Engineer: The target, a bacterial DUF2442 domain-containing protein, has this sequence: MNPRVISVEAIKDHTLKLSFENNETRLFDVSPFLEKGIFKELQDYNYFKRVSVAFGSVEWPHEQDFSNDTLYLLSTSLDS

The starting antibody Fv is: VH: EVQLVESGGGLVKPGGSLKLSCAASGFNFRIYFMSWVRQSPEKRLEWVATIVPLMDFTYYPDSVKGRFTISRDNAKNTLYLQMSSLRSDDTAIYYCTRGQNPITSMAYWGQGTILTVSS VL: DIVVTQSPKFMSTSAGDRVSITCKARQDVSSYLNWYQQKPGQSPKLLIYRASNRYTGVPDRFTGSGSGTDFTLTISSVQSEDVADYFCQQRKYSRMTFGAGTKLELK

Predicted starting complex, target first:
Amino acid sequence: MNPRVISVEAIKDHTLKLSFENNETRLFDVSPFLEKGIFKELQDYNYFKRVSVAFGSVEWPHEQDFSNDTLYLLSTSLDS
Amino acid sequence: EVQLVESGGGLVKPGGSLKLSCAASGFNFRIYFMSWVRQSPEKRLEWVATIVPLMDFTYYPDSVKGRFTISRDNAKNTLYLQMSSLRSDDTAIYYCTRGQNPITSMAYWGQGTILTVSS
Amino acid sequence: DIVVTQSPKFMSTSAGDRVSITCKARQDVSSYLNWYQQKPGQSPKLLIYRASNRYTGVPDRFTGSGSGTDFTLTISSVQSEDVADYFCQQRKYSRMTFGAGTKLELK
Repeated sequence: MNPRVISVEAIKDHTLKLSFENNETRLFDVSPFLEKGIFKELQDYNYFKRVSVAFGSVEWPHEQDFSNDTLYLLSTSLDS
Repeated sequence: EVQLVESGGGLVKPGGSLKLSCAASGFNFRIYFMSWVRQSPEKRLEWVATIVPLMDFTYYPDSVKGRFTISRDNAKNTLYLQMSSLRSDDTAIYYCTRGQNPITSMAYWGQGTILTVSS
Repeated sequence: DIVVTQSPKFMSTSAGDRVSITCKARQDVSSYLNWYQQKPGQSPKLLIYRASNRYTGVPDRFTGSGSGTDFTLTISSVQSEDVADYFCQQRKYSRMTFGAGTKLELK
């Protein structure tokens, strides 16, 4: 089972900096998803930065979210 | 070592169909964005399809949307491109590509397979 | 789609020279611009990702710079093995586009 997200920060270039319960910090690039459906709203950075942790993952106020597996498996380690 | 090997190219008449394959090895295939990029006889590069891992989203430029379908078989570590309604301007070398990490730049390219669409 | 315009189309230079290739996007692509090298008879190879990061094994003489709409690939001292076509590629969202390419030759 993949580790849960315990904190999230929106940084430049539509990227999320994620801290996981196993003490990893990883970067998740949201930009490839920004042309699909409800994710189009995330193109506005003022809205994008309103991300928060929810249920071991992340969500935005209008219910955009990603699964915990997507966040962990498609992110990259900060050290690389 | 990462390897991508395309196959299935050939000569097809306008209006015809062809399915390309890309055999992948040396990495965890199921978690990577995979794409097809073509190169025309004039050496122009054009992205033609991407499939997102895990979520199965697919993306296409308008030039091929509705005619091309990208798909993957994670059990066989194989990427596919089903092409239909082919036109002469689809003539190109078709490359299979993978990023250096799941979702960024195209770090790995196969050798390409040649599609020729001609009467 | 975001058009990217690459210049020059052809470049003839001497070994040891410093050369620059430019790529201009019609819209802001932040830092999501890559550079590829393609030698005759070979598949493209990644040189620079996210505007300025050298891919593994790429010599220090290759430098990428820029952000937003204007990007440059610089080769500080051209070697004979650098004879190739060079392509920029934007990837801001899901729809990627390539420049038309620059052919680098030695005199």

Where does it sit?

Analyst: Numbering runs sequentially along each chain; H: and L: mark the binder's heavy and light chains, and target residues have no prefix. The heavy loops cover a hydrophobic patch around helical P32, F33, L73 and L74, while the light loops meet polar D13, D29, S31 and E35. All structures and binding effects here are computed, not measured, and may be mistaken.

Engineer: With the starting design as the baseline, does H:P102M/L:S94M weaken or strengthen the association?

Analyst: It is predicted to weaken it. In CDR-H3, methionine keeps proline's contact with L74 and adds F33. In CDR-L3, serine's hydrogen bonds to E35 give way to contact with P32. Losing proline's rigidity or crowding L:94 may be responsible.

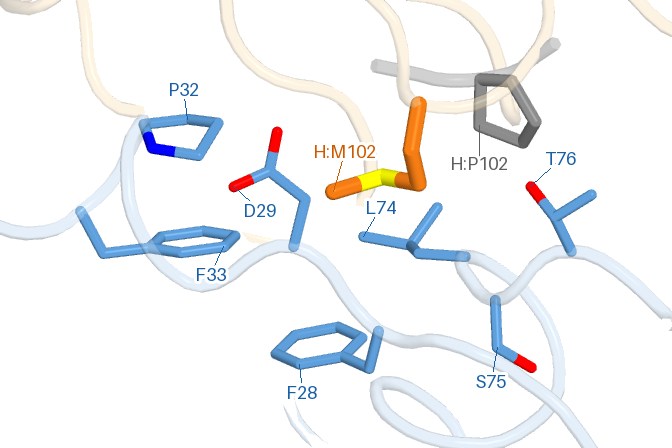
H:P102M near F33 and L74, with the old side chain gray, the new one orange and target residues blue. The close-ups each come from a single predicted structure, whose polar contacts are dashed; the text goes by what most predictions agree on, which may be fewer bonds.

Engineer: How would you categorise H:R30Y/L:R91K?

Analyst: As roughly affinity-neutral in the model. Either residue at H:30 only grazes L73. Lysine loses the salt bridge L:R91 makes with D29, which suggests that this pairing is dispensable.

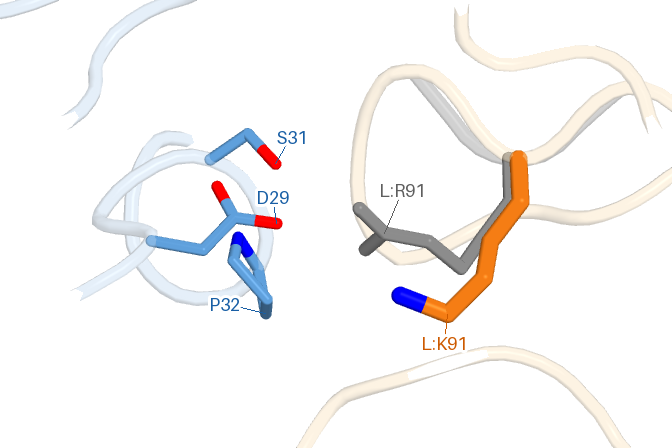
L:R91K near D29, S31 and P32.

Engineer: Could H:R30P/H:P53H/H:F57W/H:I103L weaken the interaction?

Analyst: Yes, it likely weakens it greatly. In the baseline, H:P53 meets L74, H:F57 meets F33 and K36, and H:I103 meets D29 and P32. Larger rings may overcrowd CDR-H2, but without a reliable pose the cause is unclear.

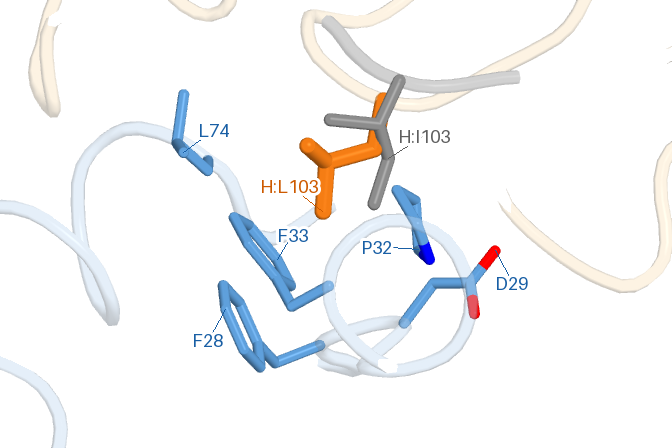
H:I103L near D29, P32 and L74.

Engineer: Following H:M55E/L:Y93S, how does binding compare with the baseline?

Analyst: It is predicted to be far worse, and the pose is uncertain. Glutamate puts a charge where methionine lies against F33 and F66, and serine removes a ring resting on L34, E35 and Q43. Either could sacrifice nonpolar contact.

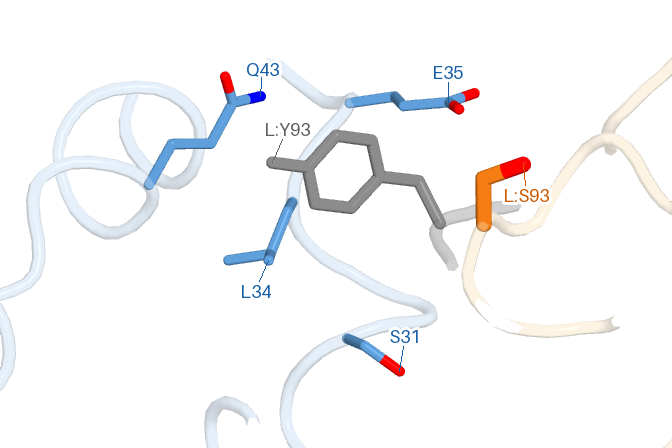
L:Y93S near L34, E35 and Q43.

Engineer: Does H:L54I/H:F57Y/H:N101D/L:S31R bind more tightly?

Analyst: No, much less tightly, by prediction. The replacements alter H:L54 against L73 and L74, H:F57 against F33, H:N101 beside T76, and the L:S31 hydrogen bond to D13. No dependable pose emerges to separate their effects.

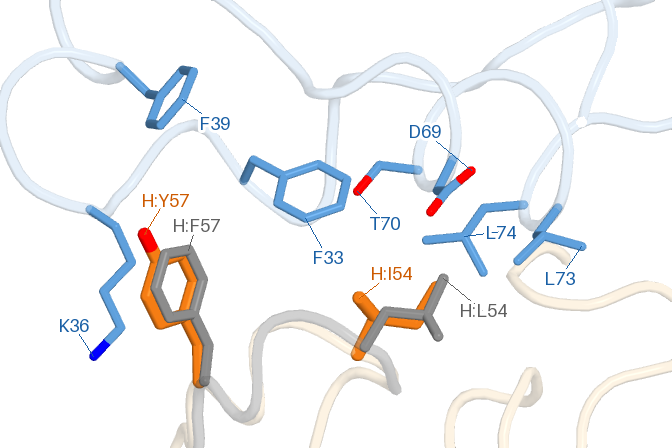
H:L54I/H:F57Y near F33, K36, L73 and L74.

Engineer: Does H:Y59W/H:P102R enhance binding?

Analyst: No, it is expected to reduce it sharply, leaving the placement unresolved. Tryptophan lacks the hydroxyl that H:Y59 offers to the P32 backbone, and arginine brings charge to the spot beside greasy L74. Both are plausible costs.

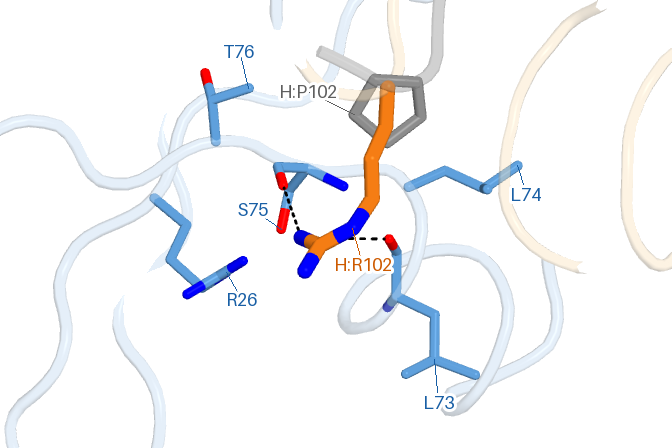
H:P102R near L73, L74 and T76.

Engineer: Does H:F33M/H:M55P/H:N101Q/L:R91H weaken or strengthen the association?

Analyst: It weakens it greatly in the model, with no trustworthy pose. The original residues touch P32 and F33, F33 and F66, T76, and D29, respectively. Proline at H:55 could distort CDR-H2, though nothing isolates it.

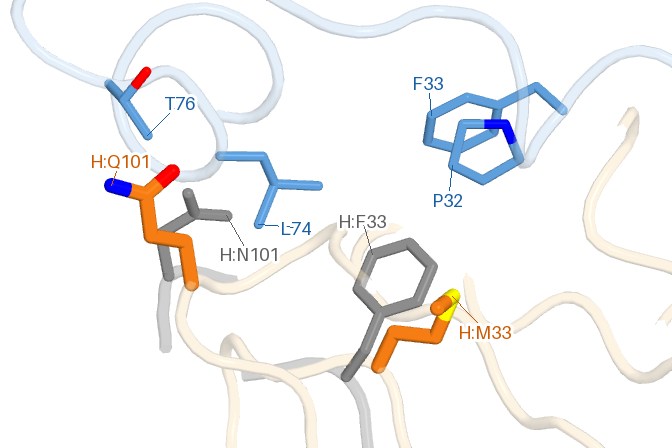
H:F33M/H:N101Q near P32, F33, L74 and T76.

Engineer: Which category fits H:M55F/H:I103L/L:Y32H/L:Y93W?

Analyst: Affinity-enhancing, as computed, so this variant becomes the baseline. H:F55 keeps F33 and F66 and reaches T70, while L:W93 adds H14 and S31 to tyrosine's contacts. H:L103 lets go of P32, and L:H32 gives up tyrosine's hydrogen bonds to D13 and D29. Broader aromatic contact may outweigh those losses.

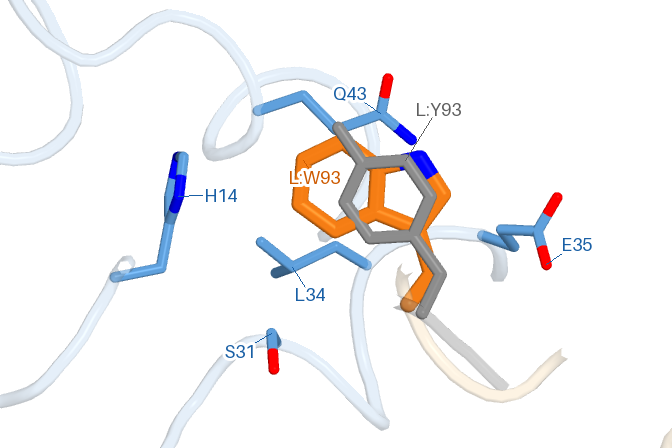
L:Y93W near H14, S31, L34, E35 and Q43.

Engineer: Could L:S30N/L:R95G weaken the interaction?

Analyst: Yes, a large weakening is likely. Asparagine, like serine, only brushes D13, while glycine removes the arginine lying against E35. The L:S31 hydrogen bond to D13 and the H:F55 contact with F66 also disappear. Arginine may both complement the acid and support CDR-L3.

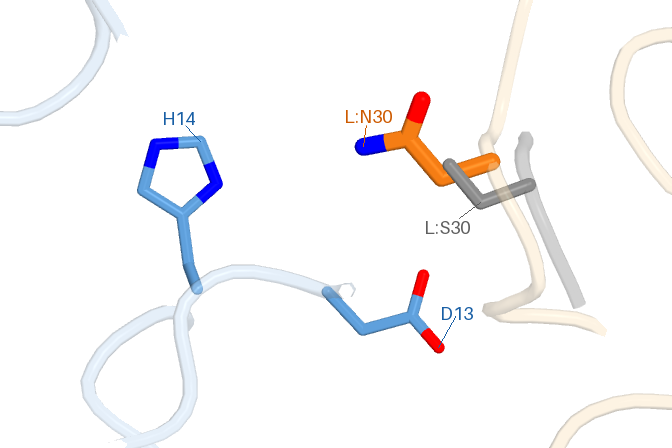
L:S30N near D13 and H14.

Engineer: How does binding compare after H:L54Y/H:N101L?

Analyst: It is predicted to be worse. Leucine at H:54 nestles against L73 and L74, whereas tyrosine only skims T70 and L74, and H:F55 loses T70. H:101 stays marginal. The ring seems a poorer fit there.

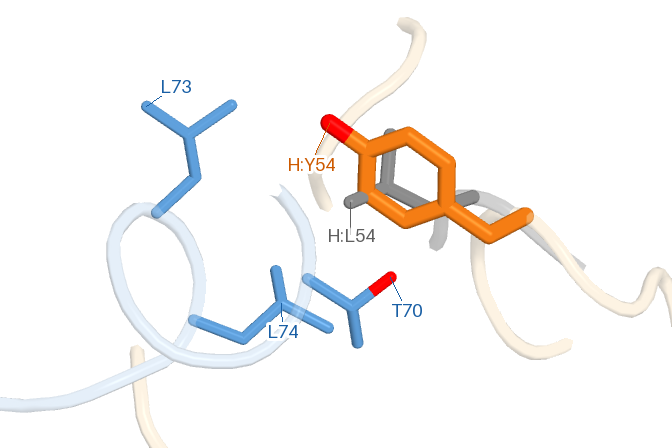
H:L54Y near T70, L73 and L74.

Engineer: Does H:Y32F/H:F33M bind more tightly than the baseline?

Analyst: Yes, more tightly in the model, and it becomes the baseline. H:32 makes no lasting target contact either way, and methionine keeps phenylalanine's contact with P32. H:V52 and H:Y59 gain contact with P32 and H:L103 with F28, though H:L54 loses L73. Any benefit may come indirectly, from neighbours settling differently.

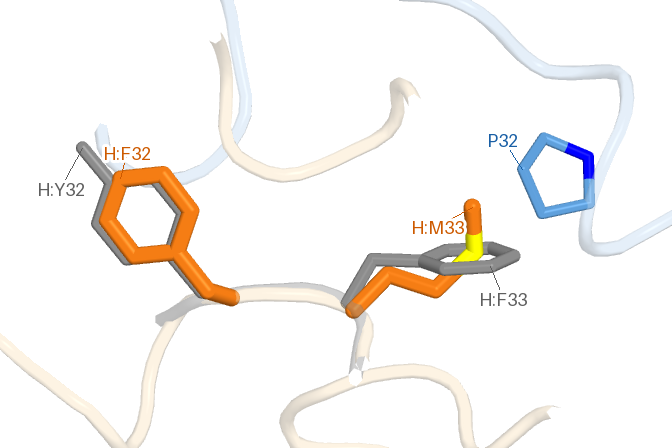
H:Y32F/H:F33M near P32.

Engineer: Does H:P53I/H:L54I enhance binding?

Analyst: No, a large reduction is predicted. H:I53 largely loses proline's hold on L74. H:I54 keeps L74 and adds T70, but H:F55 loses T70 and H:Y59 rests less on P32. Adjacent beta-branched residues may reshape the loop.

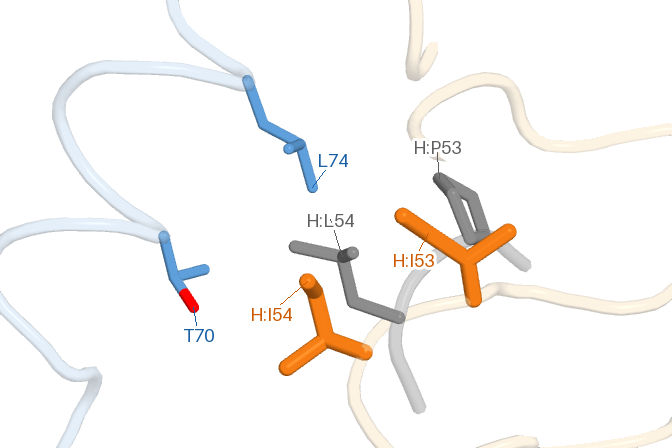
H:P53I/H:L54I near T70 and L74.

Engineer: Does H:I31A/H:P53G/H:Y59A/L:R95N weaken or strengthen the association?

Analyst: It is expected to weaken it greatly, and the pose is unreliable. Every side chain shrinks, probably removing the proline's support at L74, the tyrosine's bond to P32 and the arginine's contact with E35.

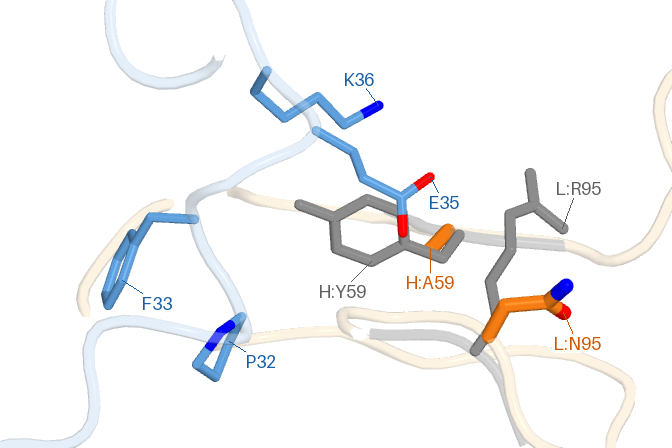
H:Y59A/L:R95N near P32, E35 and K36, with the variant laid onto the earlier design's pose.

Engineer: How do you categorise H:T58L/H:P102E/L:S94E/L:R95S?

Analyst: Strongly affinity-reducing, by prediction, with no firm pose. H:T58 bonds to K36 through its backbone, which leucine could also do. Likelier costs are an acid beside L74 and another near E35 just as the neighbouring arginine goes.

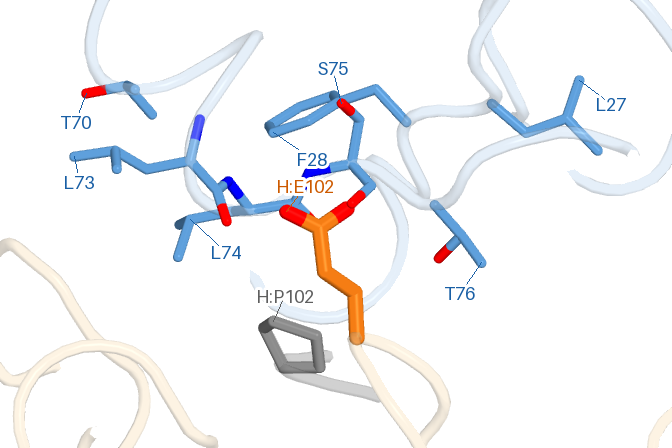
H:P102E near L73, L74 and T76, with the variant laid onto the earlier design's pose.

Engineer: Could H:R30L/H:F57Y/H:P102L/L:S94A weaken the interaction?

Analyst: Yes, probably by a lot. H:L30 sits clear of the target, and H:Y57 loses phenylalanine's contact with F39. H:L102 and L:A94 both reach P32, the latter losing serine's bond to E35, while H:M33, H:V52 and H:Y59 lose packing against P32. The new contacts may simply displace better ones.

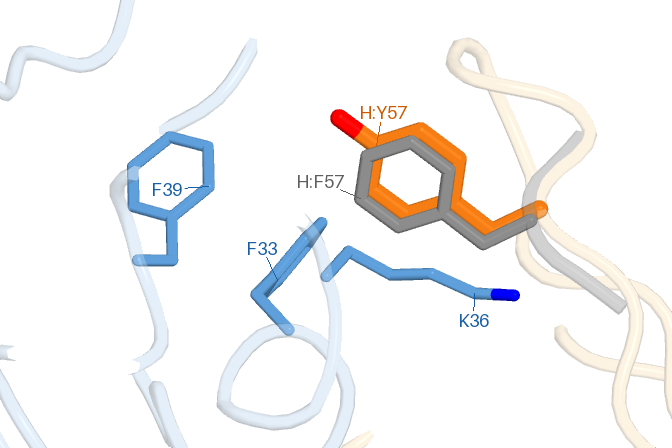
H:F57Y near F33, K36 and F39.

Engineer: Following H:I31W/H:Y59I, how does binding compare?

Analyst: The model makes it far worse. Tryptophan presses more closely on L73 and L74, but isoleucine loses the hydrogen bond to P32 and the contact with K36. H:F55 also leaves F66 and T70. This again suggests that tyrosine anchors CDR-H2.

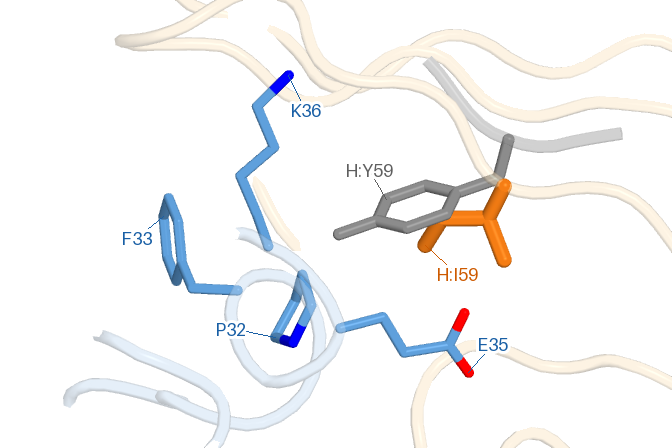
H:Y59I near P32, E35 and K36.

Engineer: Does H:M106F/L:S94G bind more tightly?

Analyst: Yes, it is predicted to, and it becomes the baseline. Neither residue at H:106 steadily touches the target. Glycine drops serine's hydrogen bond to E35, while H:Y59 gains contact there and H:M33 and H:V52 lose P32. These contacts do not explain the gain; loop flexibility or internal packing might.

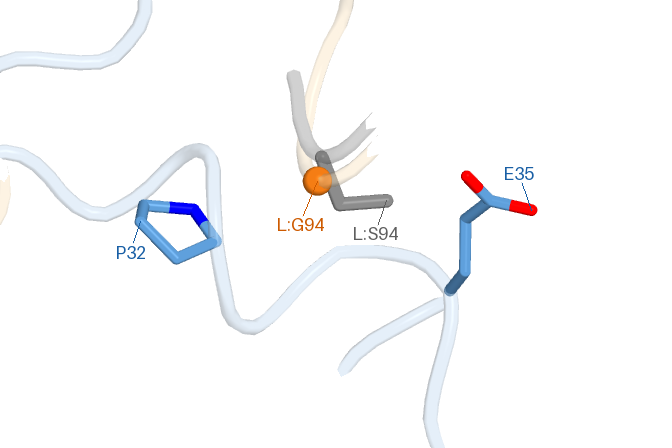
L:S94G near P32 and E35.

Engineer: Which design is best overall?

Analyst: That last variant, with far better predicted binding than the start and a confidently modelled interface. It carries H:Y32F/H:F33M/H:M55F/H:I103L/H:M106F/L:Y32H/L:Y93W/L:S94G, giving: VH: EVQLVESGGGLVKPGGSLKLSCAASGFNFRIFMMSWVRQSPEKRLEWVATIVPLFDFTYYPDSVKGRFTISRDNAKNTLYLQMSSLRSDDTAIYYCTRGQNPLTSFAYWGQGTILTVSS VL: DIVVTQSPKFMSTSAGDRVSITCKARQDVSSHLNWYQQKPGQSPKLLIYRASNRYTGVPDRFTGSGSGTDFTLTISSVQSEDVADYFCQQRKWGRMTFGAGTKLELK

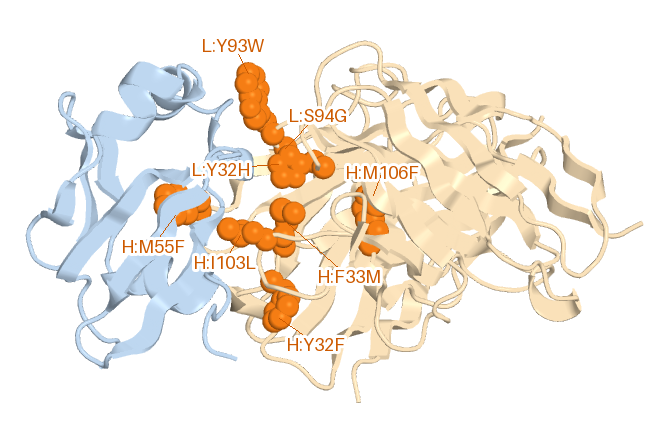
The whole final complex, with the target pale blue, the binder pale orange and side chains that differ from the start as orange spheres.

Engineer: What does this target want from a binder?

Analyst: The predictions favor aromatic and aliphatic cover for its hydrophobic patch: phenylalanines at H:55 and H:57 against F33 and F39, and H:P53, H:L54 and H:P102 around L74. They favor tyrosine at H:59 bonding to the P32 backbone, tryptophan at L:93 across L34 and Q43, and arginine at L:95, which ends up salt-bridged to E35. The L:R91 bridge to D29 and the L:S94 bond to E35 appear expendable.

They disfavor charge against the hydrophobic patch, replacing either proline, and giving up H:Y59 or L:R95. Because the replacements all come in groups, these preferences for single positions remain inferences.